# Minibinder designs against a sigma factor-like helix-turn-helix DNA-binding protein

The target is a sigma factor-like helix-turn-helix DNA-binding protein from Actinomycetes.

Target sequence: MGFALLVVLDSLTPSERLAFVLHDIFAVPFRDIGKILGKSPDATKMIASRARRKVQAVDRPAGSGRERQEVVRAFRTAALSGDFEALLRVLDPNVKLTVDTPAGMVVTIGATEVATGARMFSGEVARQRPVLVNGIPGHMSWRPDGTPLSVIAFTVTEGRITGIHVLVDPARLAAIGMAAPA

Starting binder sequence: PSERLRRLMVEVAKQLNDPNYYFAAYALLQAAKSFGAIEDQMTPGSAKLADDTLVSLMERFLARVERENN

This is the structural model for those sequences.
């Protein structure tokens, strides 16, 4: 529920997000949410259902999952080789990098800034494994001692990375069920 | 958003630094931000109900944090 939900919340409209959070996370009845949104309980349930379908689409993306994984693979290859121009080719010009740290969220916008950071980051990883984070492509990373270092998830739209979400908090990494590699 | 809601958002945001409460704090803050984004489109009655609901949820969340940490 934790990290993957953070990704989904960013993809929702304000009304969808309000309805989803109030109902699904805090158990506010649809009747009361309907009063808040100025809509019938049935209309409110439809808004929450749309939000859930967006969550399910992240968990089980329709269509070209392989193509999204290939874009993420191209990003990794470019970052590991220090190929700045290859990084720029796969990043949306307005890509948003969100790093969820114990001190709070840090946000960076722009392909140049993100590509610069990606080249620097590649030297800190001891072991990395591609994964799906609630249906979106990403990777897990570990330190040399086998402890979790990070989880990264990539939002891909029309063949370009439009969002990168990084979780580095050890407690939150444990909460999403991250196990040490065998 | 009311002055009370805004004050509670500051206190909830402090919990973003605690891994035990980060998820709930983030969700509450995102709900409040979404309310702020649509508040001008709401009737005064709906806006007050939304504000009161968020205040109640944030107060209960912060009370839980205090009990479990103190």
């Amino acid at each position: 529920m934790g990290f993957a939900l953070l990704v989904v919340l960013d993809s929702l409209t304000p009304s969808e997000r309000l309805a989803f959070v109030l109902h699904d996370i805090f158990a506010v009845p649809f009747r009361d949410i309907g009063k808040i949104l100025g809509k019938s309980p049935d209309a409110t349930k439809m808004i929450a259902s749309r939000a859930r379908r967006k969550v399910q689409a992240v968990d089980r993306p329709a269509g070209s999952g392989r193509e999204r994984q290939e874009v993420v693979r191209a990003f990794r290859t470019a970052a590991l080789s220090g190929d700045f121009e290859a990084l720029l080719r796969v990043l949306d010009p307005n890509v948003k990098l969100t790093v969820d740290t114990p001190a709070g969220m840090v946000v960076t916008i722009g392909a140049t800034e993100v590509a610069t950071g990606a080249r620097m980051f590649s030297g800190e990883v001891a072991r990395q494994r591609p994964v799906l984070v609630n249906g979106i492509p990403g990777h897990m990373s570990w330190r040399p001692d086998g402890t979790p270092l990070s989880v990264i998830a990539f939002t891909v739209t029309e063949g370009r990375i439009t969002g990168i979400h990084v979780l580095v908090d050890p407690a939150r990494l444990a909460a999403i069920g991250m196990a040490a590699p065998a | 958003p009311s002055e009370r809601l805004r004050r509670l958002m500051v206190e909830v945001a402090k919990q973003l630094n605690d891994p035990n409460y980060y998820f709930a704090a983030y969700a509450l803050l995102q709900a409040a931000k979404s309310f702020g984004a649509i508040e001008d489109q709401m009737t005064p009655g709906s806006a007050k109900l939304a504000d009161d609901t968020l205040v109640s949820l944030m107060e209960r969340f912060l009370a839980r944090v205090e009990r479990e940490n103190n």

All structures here are computer models, and the effects on binding are predicted from them rather than measured.

## 1. P1M/Q30E

Does P1M/Q30E favour predicted binding or disfavour it?

Neither, it seems, so the starting binder remains the incumbent. Q30, on binder helix 2, only grazes target R17, whereas E30 forms a salt bridge with it in a shifted pose. Position 1 has no lasting target contact either way.

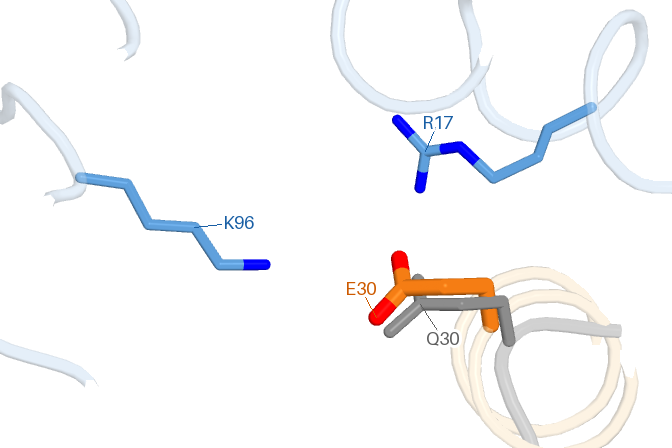
Q30E, with the old side chain in gray, the new one in orange, and target R17 and K96 in blue. These views use one predicted model apiece and draw its polar contacts as dashes; the discussion ignores those that don't recur across predictions.

## 2. A37L/L54W

Is A37L/L54W predicted to strengthen or weaken binding?

Predicted to weaken it. In the incumbent, A37 on helix 2 rests against target P14, and L54 on helix 3 brushes target L22. The variant cannot be placed reliably, perhaps because one or both larger side chains lack room.

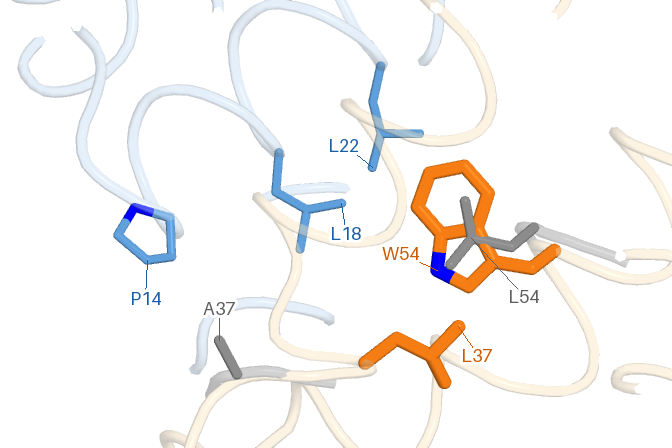
A37L/L54W laid onto the incumbent's pose, with target P14, L18 and L22.

## 3. N17H

Does N17H make the modelled association less stable?

No, it becomes more stable, and this design is the new incumbent. Neither side chain at this helix 1 position touches the target consistently, so direct contacts do not explain the gain. Elsewhere, binder Q30 settles against target R17, while binder T53 leaves target I36.

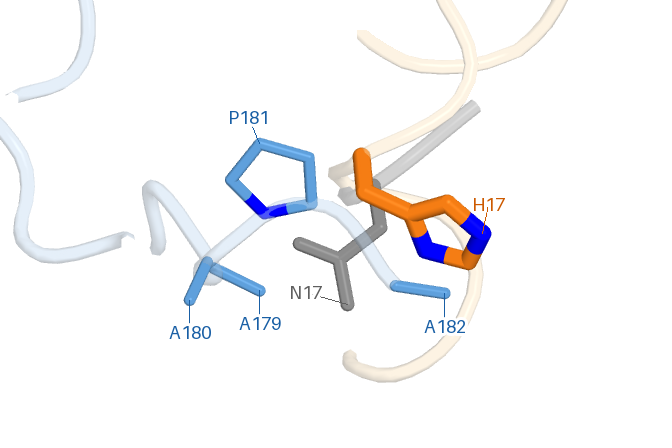
N17H, with target A179, A180, P181 and A182.

## 4. S46I

Does S46I raise predicted binding?

It doesn't; it lowers it sharply. S46, on helix 3, hydrogen-bonds to the backbone of target K35 and lies against target I36. The variant has no dependable pose. Isoleucine's side chain cannot make that hydrogen bond, which may account for the loss.

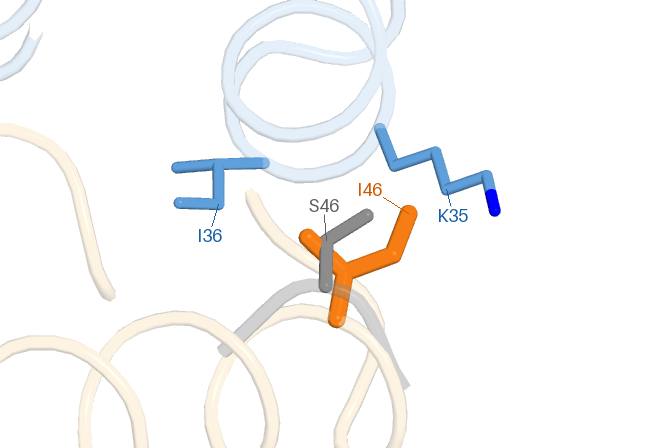
S46I laid onto the incumbent's pose, with target K35 and I36.

## 5. F23N

Suppose F23N is introduced. What happens to predicted binding?

It weakens greatly. F23, on helix 2, packs against target I25, while N23 merely skims target G2. A small polar amide is probably a poor replacement for a ring on this hydrophobic surface.

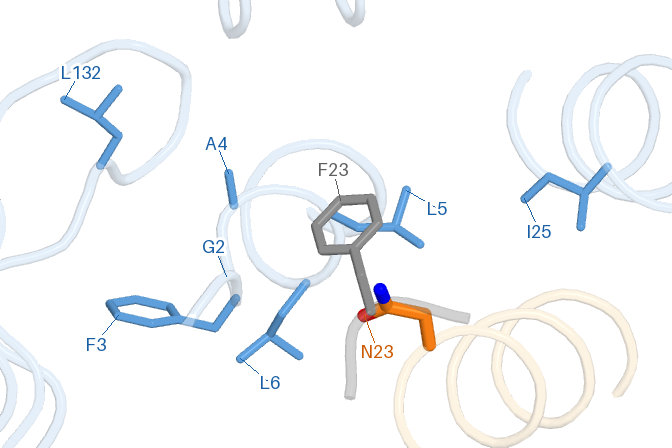
F23N, with target residues including G2, L5, L6 and I25.

## 6. I38L

Does I38L favour binding in the model or disfavour it?

Favours it, and L38 joins H17 in the incumbent. Both isomers meet target P14 from helix 2, and binder M42 loses its contact with target I36. Leucine's shape or greater helix propensity may help, but the contacts offer no clear reason.

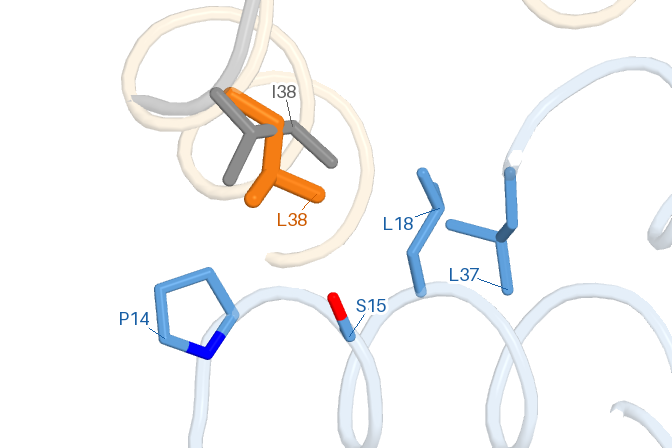
I38L, with target P14, S15, L18 and L37.

## 7. P19S

Is P19S predicted to strengthen or weaken binding?

Predicted to weaken it considerably. Neither loop residue holds a steady target contact, yet the pose moves. Binder L16, F23 and A27 gain contacts with target F26, G2 and V21, respectively. However, binder Q30 leaves target R17, and binder S46 loses its hold on target K35 and I36. Serine may make the loop too flexible.

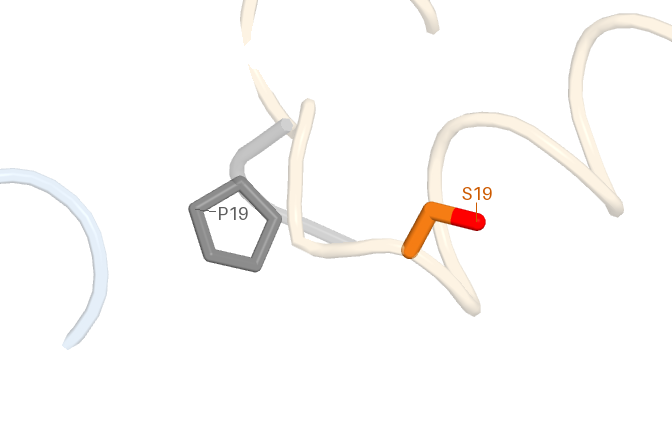
P19S, with no target residue near enough to be drawn.

## 8. F23Y/A24N

Does F23Y/A24N make the computed association less stable?

Yes, much less. On helix 2, F23 sits against target L5 and I25, whereas Y23 meets target G2, L6 and R172. N24 presses on target F26, which A24 hardly reaches. Both substitutions add polarity near hydrophobic residues, and either could be responsible.

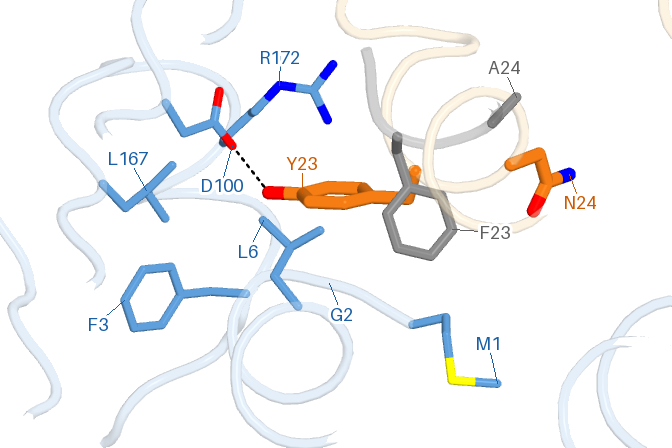
F23Y/A24N, with target residues including G2, L6 and R172.

## 9. Q30F

Is Q30F expected to raise binding?

It isn't; predicted binding falls steeply. F30 keeps glutamine's contact with target R17 and adds target L9 and D10, but the pose shifts and binder Y26 loses target L9. A bulky nonpolar ring may displace that neighbour and suit the charged residues poorly.

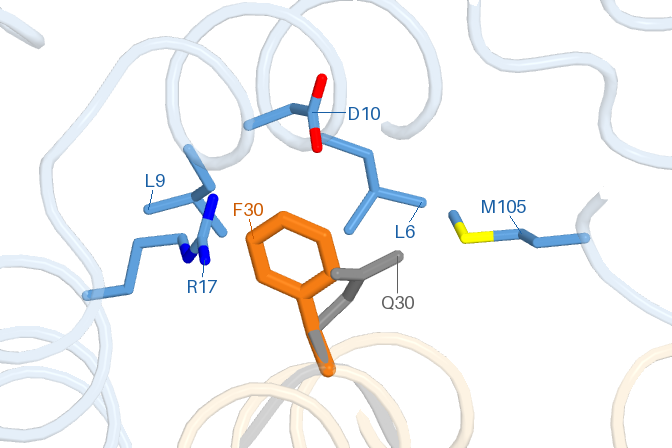
Q30F, with target residues including L9, D10 and R17.

## 10. L57F

Suppose the binder carries L57F. What happens to modelled binding?

It becomes far weaker. L57, on helix 3, leans on target F26, and F57 touches both that residue and target V28. The added contact does not explain the loss, though the rigid ring may fit less well.

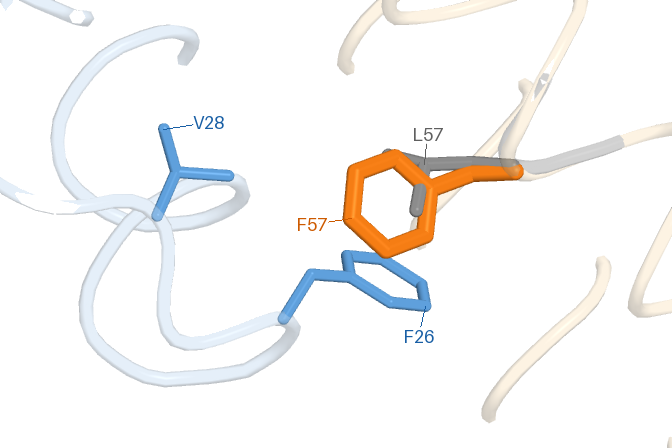
L57F, with target F26 and V28.

## 11. F23M/T53F

Does F23M/T53F favour predicted binding or disfavour it?

Strongly disfavours it. The incumbent's F23 covers target L5 and I25, while T53 on helix 3 lightly touches target V28 and I36. The variant's placement is uncertain, and the cause could be the ring removed, the ring added, or both.

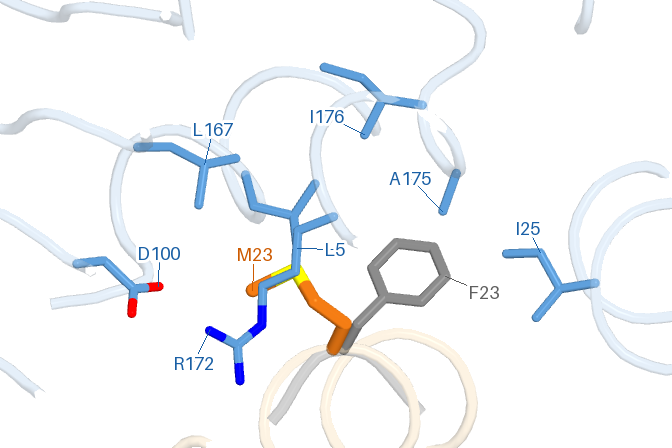
F23M laid onto the incumbent's pose, with target residues including L5 and I25.

## 12. Y26M/F35Y

Is Y26M/F35Y predicted to strengthen or weaken binding?

Predicted to weaken it greatly. Y26, on helix 2, lies against target L6 and L9 and hydrogen-bonds to the L6 backbone. M26 touches target L6 and M105, giving up L9 and the bond, and binder Q30 loses target R17. Position 35 just grazes target L18 either way. The contacts cast suspicion on Y26M, but its effect is not isolated.

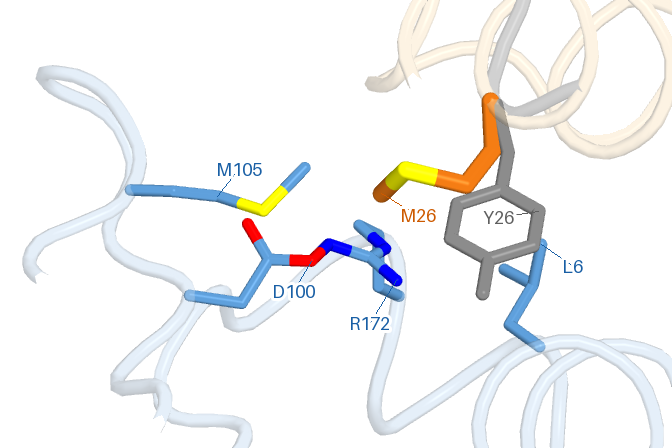
Y26M, with target L6, D100, M105 and R172.

## 13. S46G/L57W

Does S46G/L57W make the modelled association less stable?

Yes, far less, and no trustworthy pose emerges. Glycine removes the side chain that bonds to the backbone of target K35, while tryptophan adds bulk where leucine meets target F26. Both positions are sensitive in earlier designs, so either substitution may contribute.

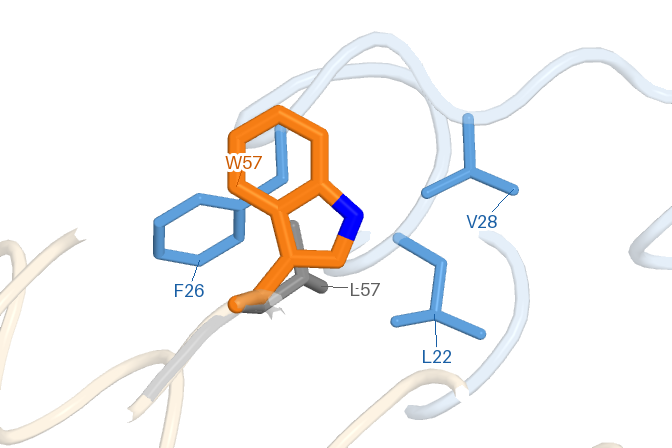
L57W laid onto the incumbent's pose, with target L22, F26 and V28.

## 14. S34A/S46Q

Does S34A/S46Q raise predicted binding?

It does, and both substitutions enter the incumbent. On helix 2, A34 keeps serine's contact with target P14 and trades a hydrogen bond to target R17 for packing. Q46 still lies against target I36, but bonds to the backbone of target I36 and L37 instead of K35. Binder Q30 also gains contact with target L9 and hydrogen bonds to target D10 and R17. This polar network may explain the gain, though neither substitution can be credited alone.

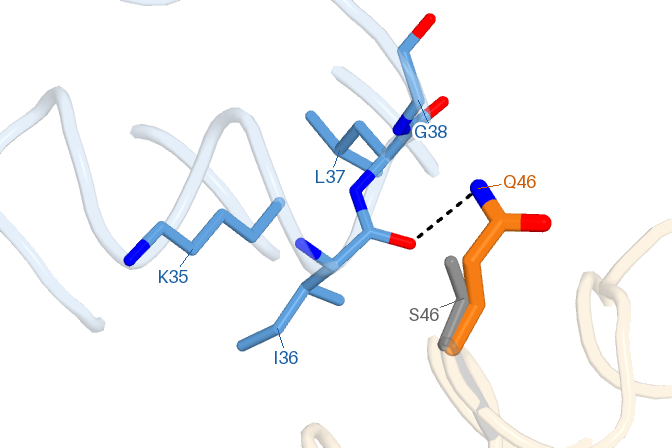
S46Q, with target K35, I36, L37 and G38.

## 15. A34Y

Suppose A34Y is introduced. What is expected to happen to binding?

Predicted binding weakens sharply. A34 nestles against target P14 and R17, whereas Y34 meets target R17, L18 and V21 in an altered pose. Binder L38 and T53 gain contacts, but binder Y26 and Q30 both lose target L9, and Y26 loses its hydrogen bond to target D10. The large ring probably pushes helix 2 out of position.

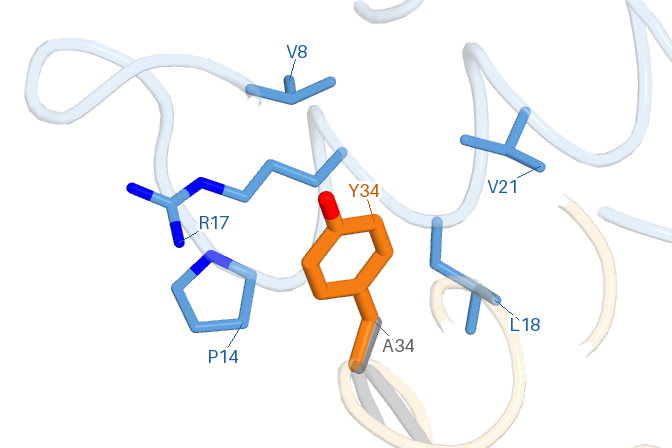
A34Y, with target residues including P14, R17, L18 and V21.

## 16. Y22R/Y26F

Does Y22R/Y26F favour computed binding or disfavour it?

Neither, it seems, and the incumbent stays. Y22, on helix 2, touches target L6 and R172 and hydrogen-bonds to the latter. R22 bonds to the backbone of target A174 instead. F26 loses the bond to target D10 but stays against target L6 and L9, suggesting that the ring matters more than the hydroxyl, unless R22 compensates.

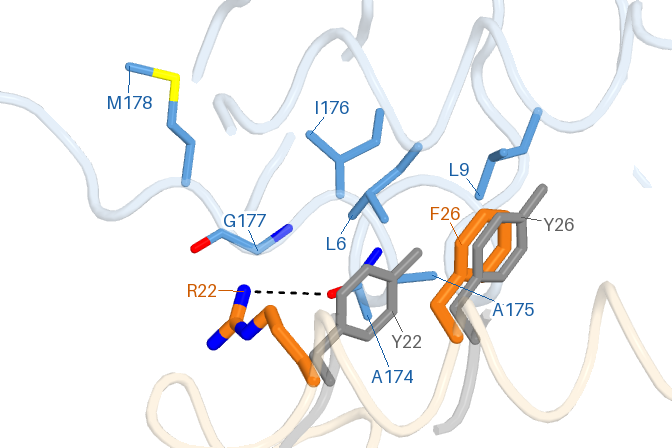
Y22R/Y26F, with target residues including L6, L9 and A174.

## 17. P19F

Is P19F predicted to strengthen or weaken binding?

Neither; predicted binding stays about the same, and the incumbent is kept. P19 scarcely reaches target A175, while F19 rests on target R127. As the pose shifts, binder T53 and L57 lose target I36 and V28, respectively, which may cancel any benefit.

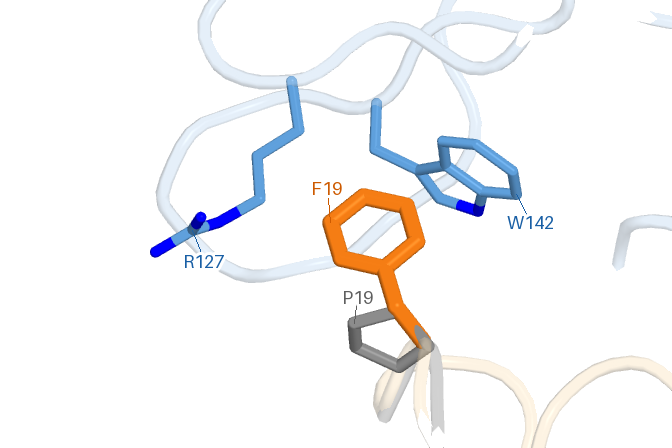
P19F, with target R127 and W142.

## What does this target want from a binder?

The best design carries N17H/S34A/I38L/S46Q. It is predicted to bind far better than the starting binder, and its interface is modelled with confidence.

Final binder sequence: PSERLRRLMVEVAKQLHDPNYYFAAYALLQAAKAFGALEDQMTPGQAKLADDTLVSLMERFLARVERENN

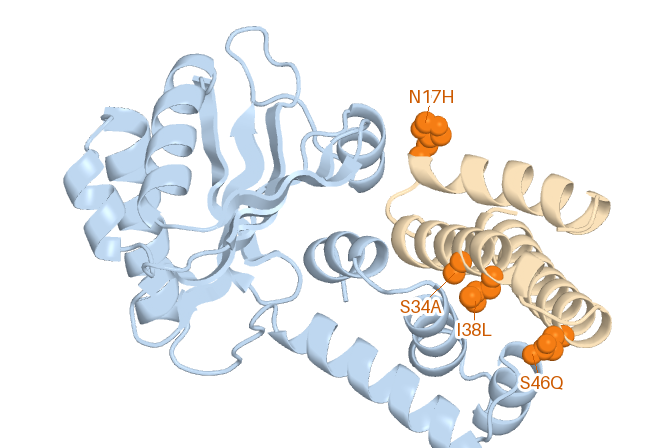
The final complex, with the target in pale blue, the binder in pale orange, and side chains that differ from the start as orange spheres.

The predictions favour an interface carried by binder helices 2 and 3. On helix 2, aromatic rings cover hydrophobic surface: F23 meets target M1, L5, L6 and I25, and Y26 meets target L6 and L9. Phenylalanine at 26 is tolerated alongside R22. Position 30 suits a polar side chain facing target D10 and R17. Small residues at 27, 31, 34 and 37 appear to let the helix sit close, and leucine is preferred to isoleucine at 38, beside target P14.

On helix 3, the predictions favour a hydrogen-bonding side chain at 46 that reaches the target backbone around I36, with Q46 doing best in combination with A34. They also favour leucine at 57, against target F26 and V28. On helix 1, H17 is preferred for reasons the contacts leave unclear.

The predictions disfavour asparagine at 23, isoleucine at 46, serine at loop position 19, and the aromatic side chains tried at 30, 34 and 57. Those rings can reach more target residues and still lower predicted binding.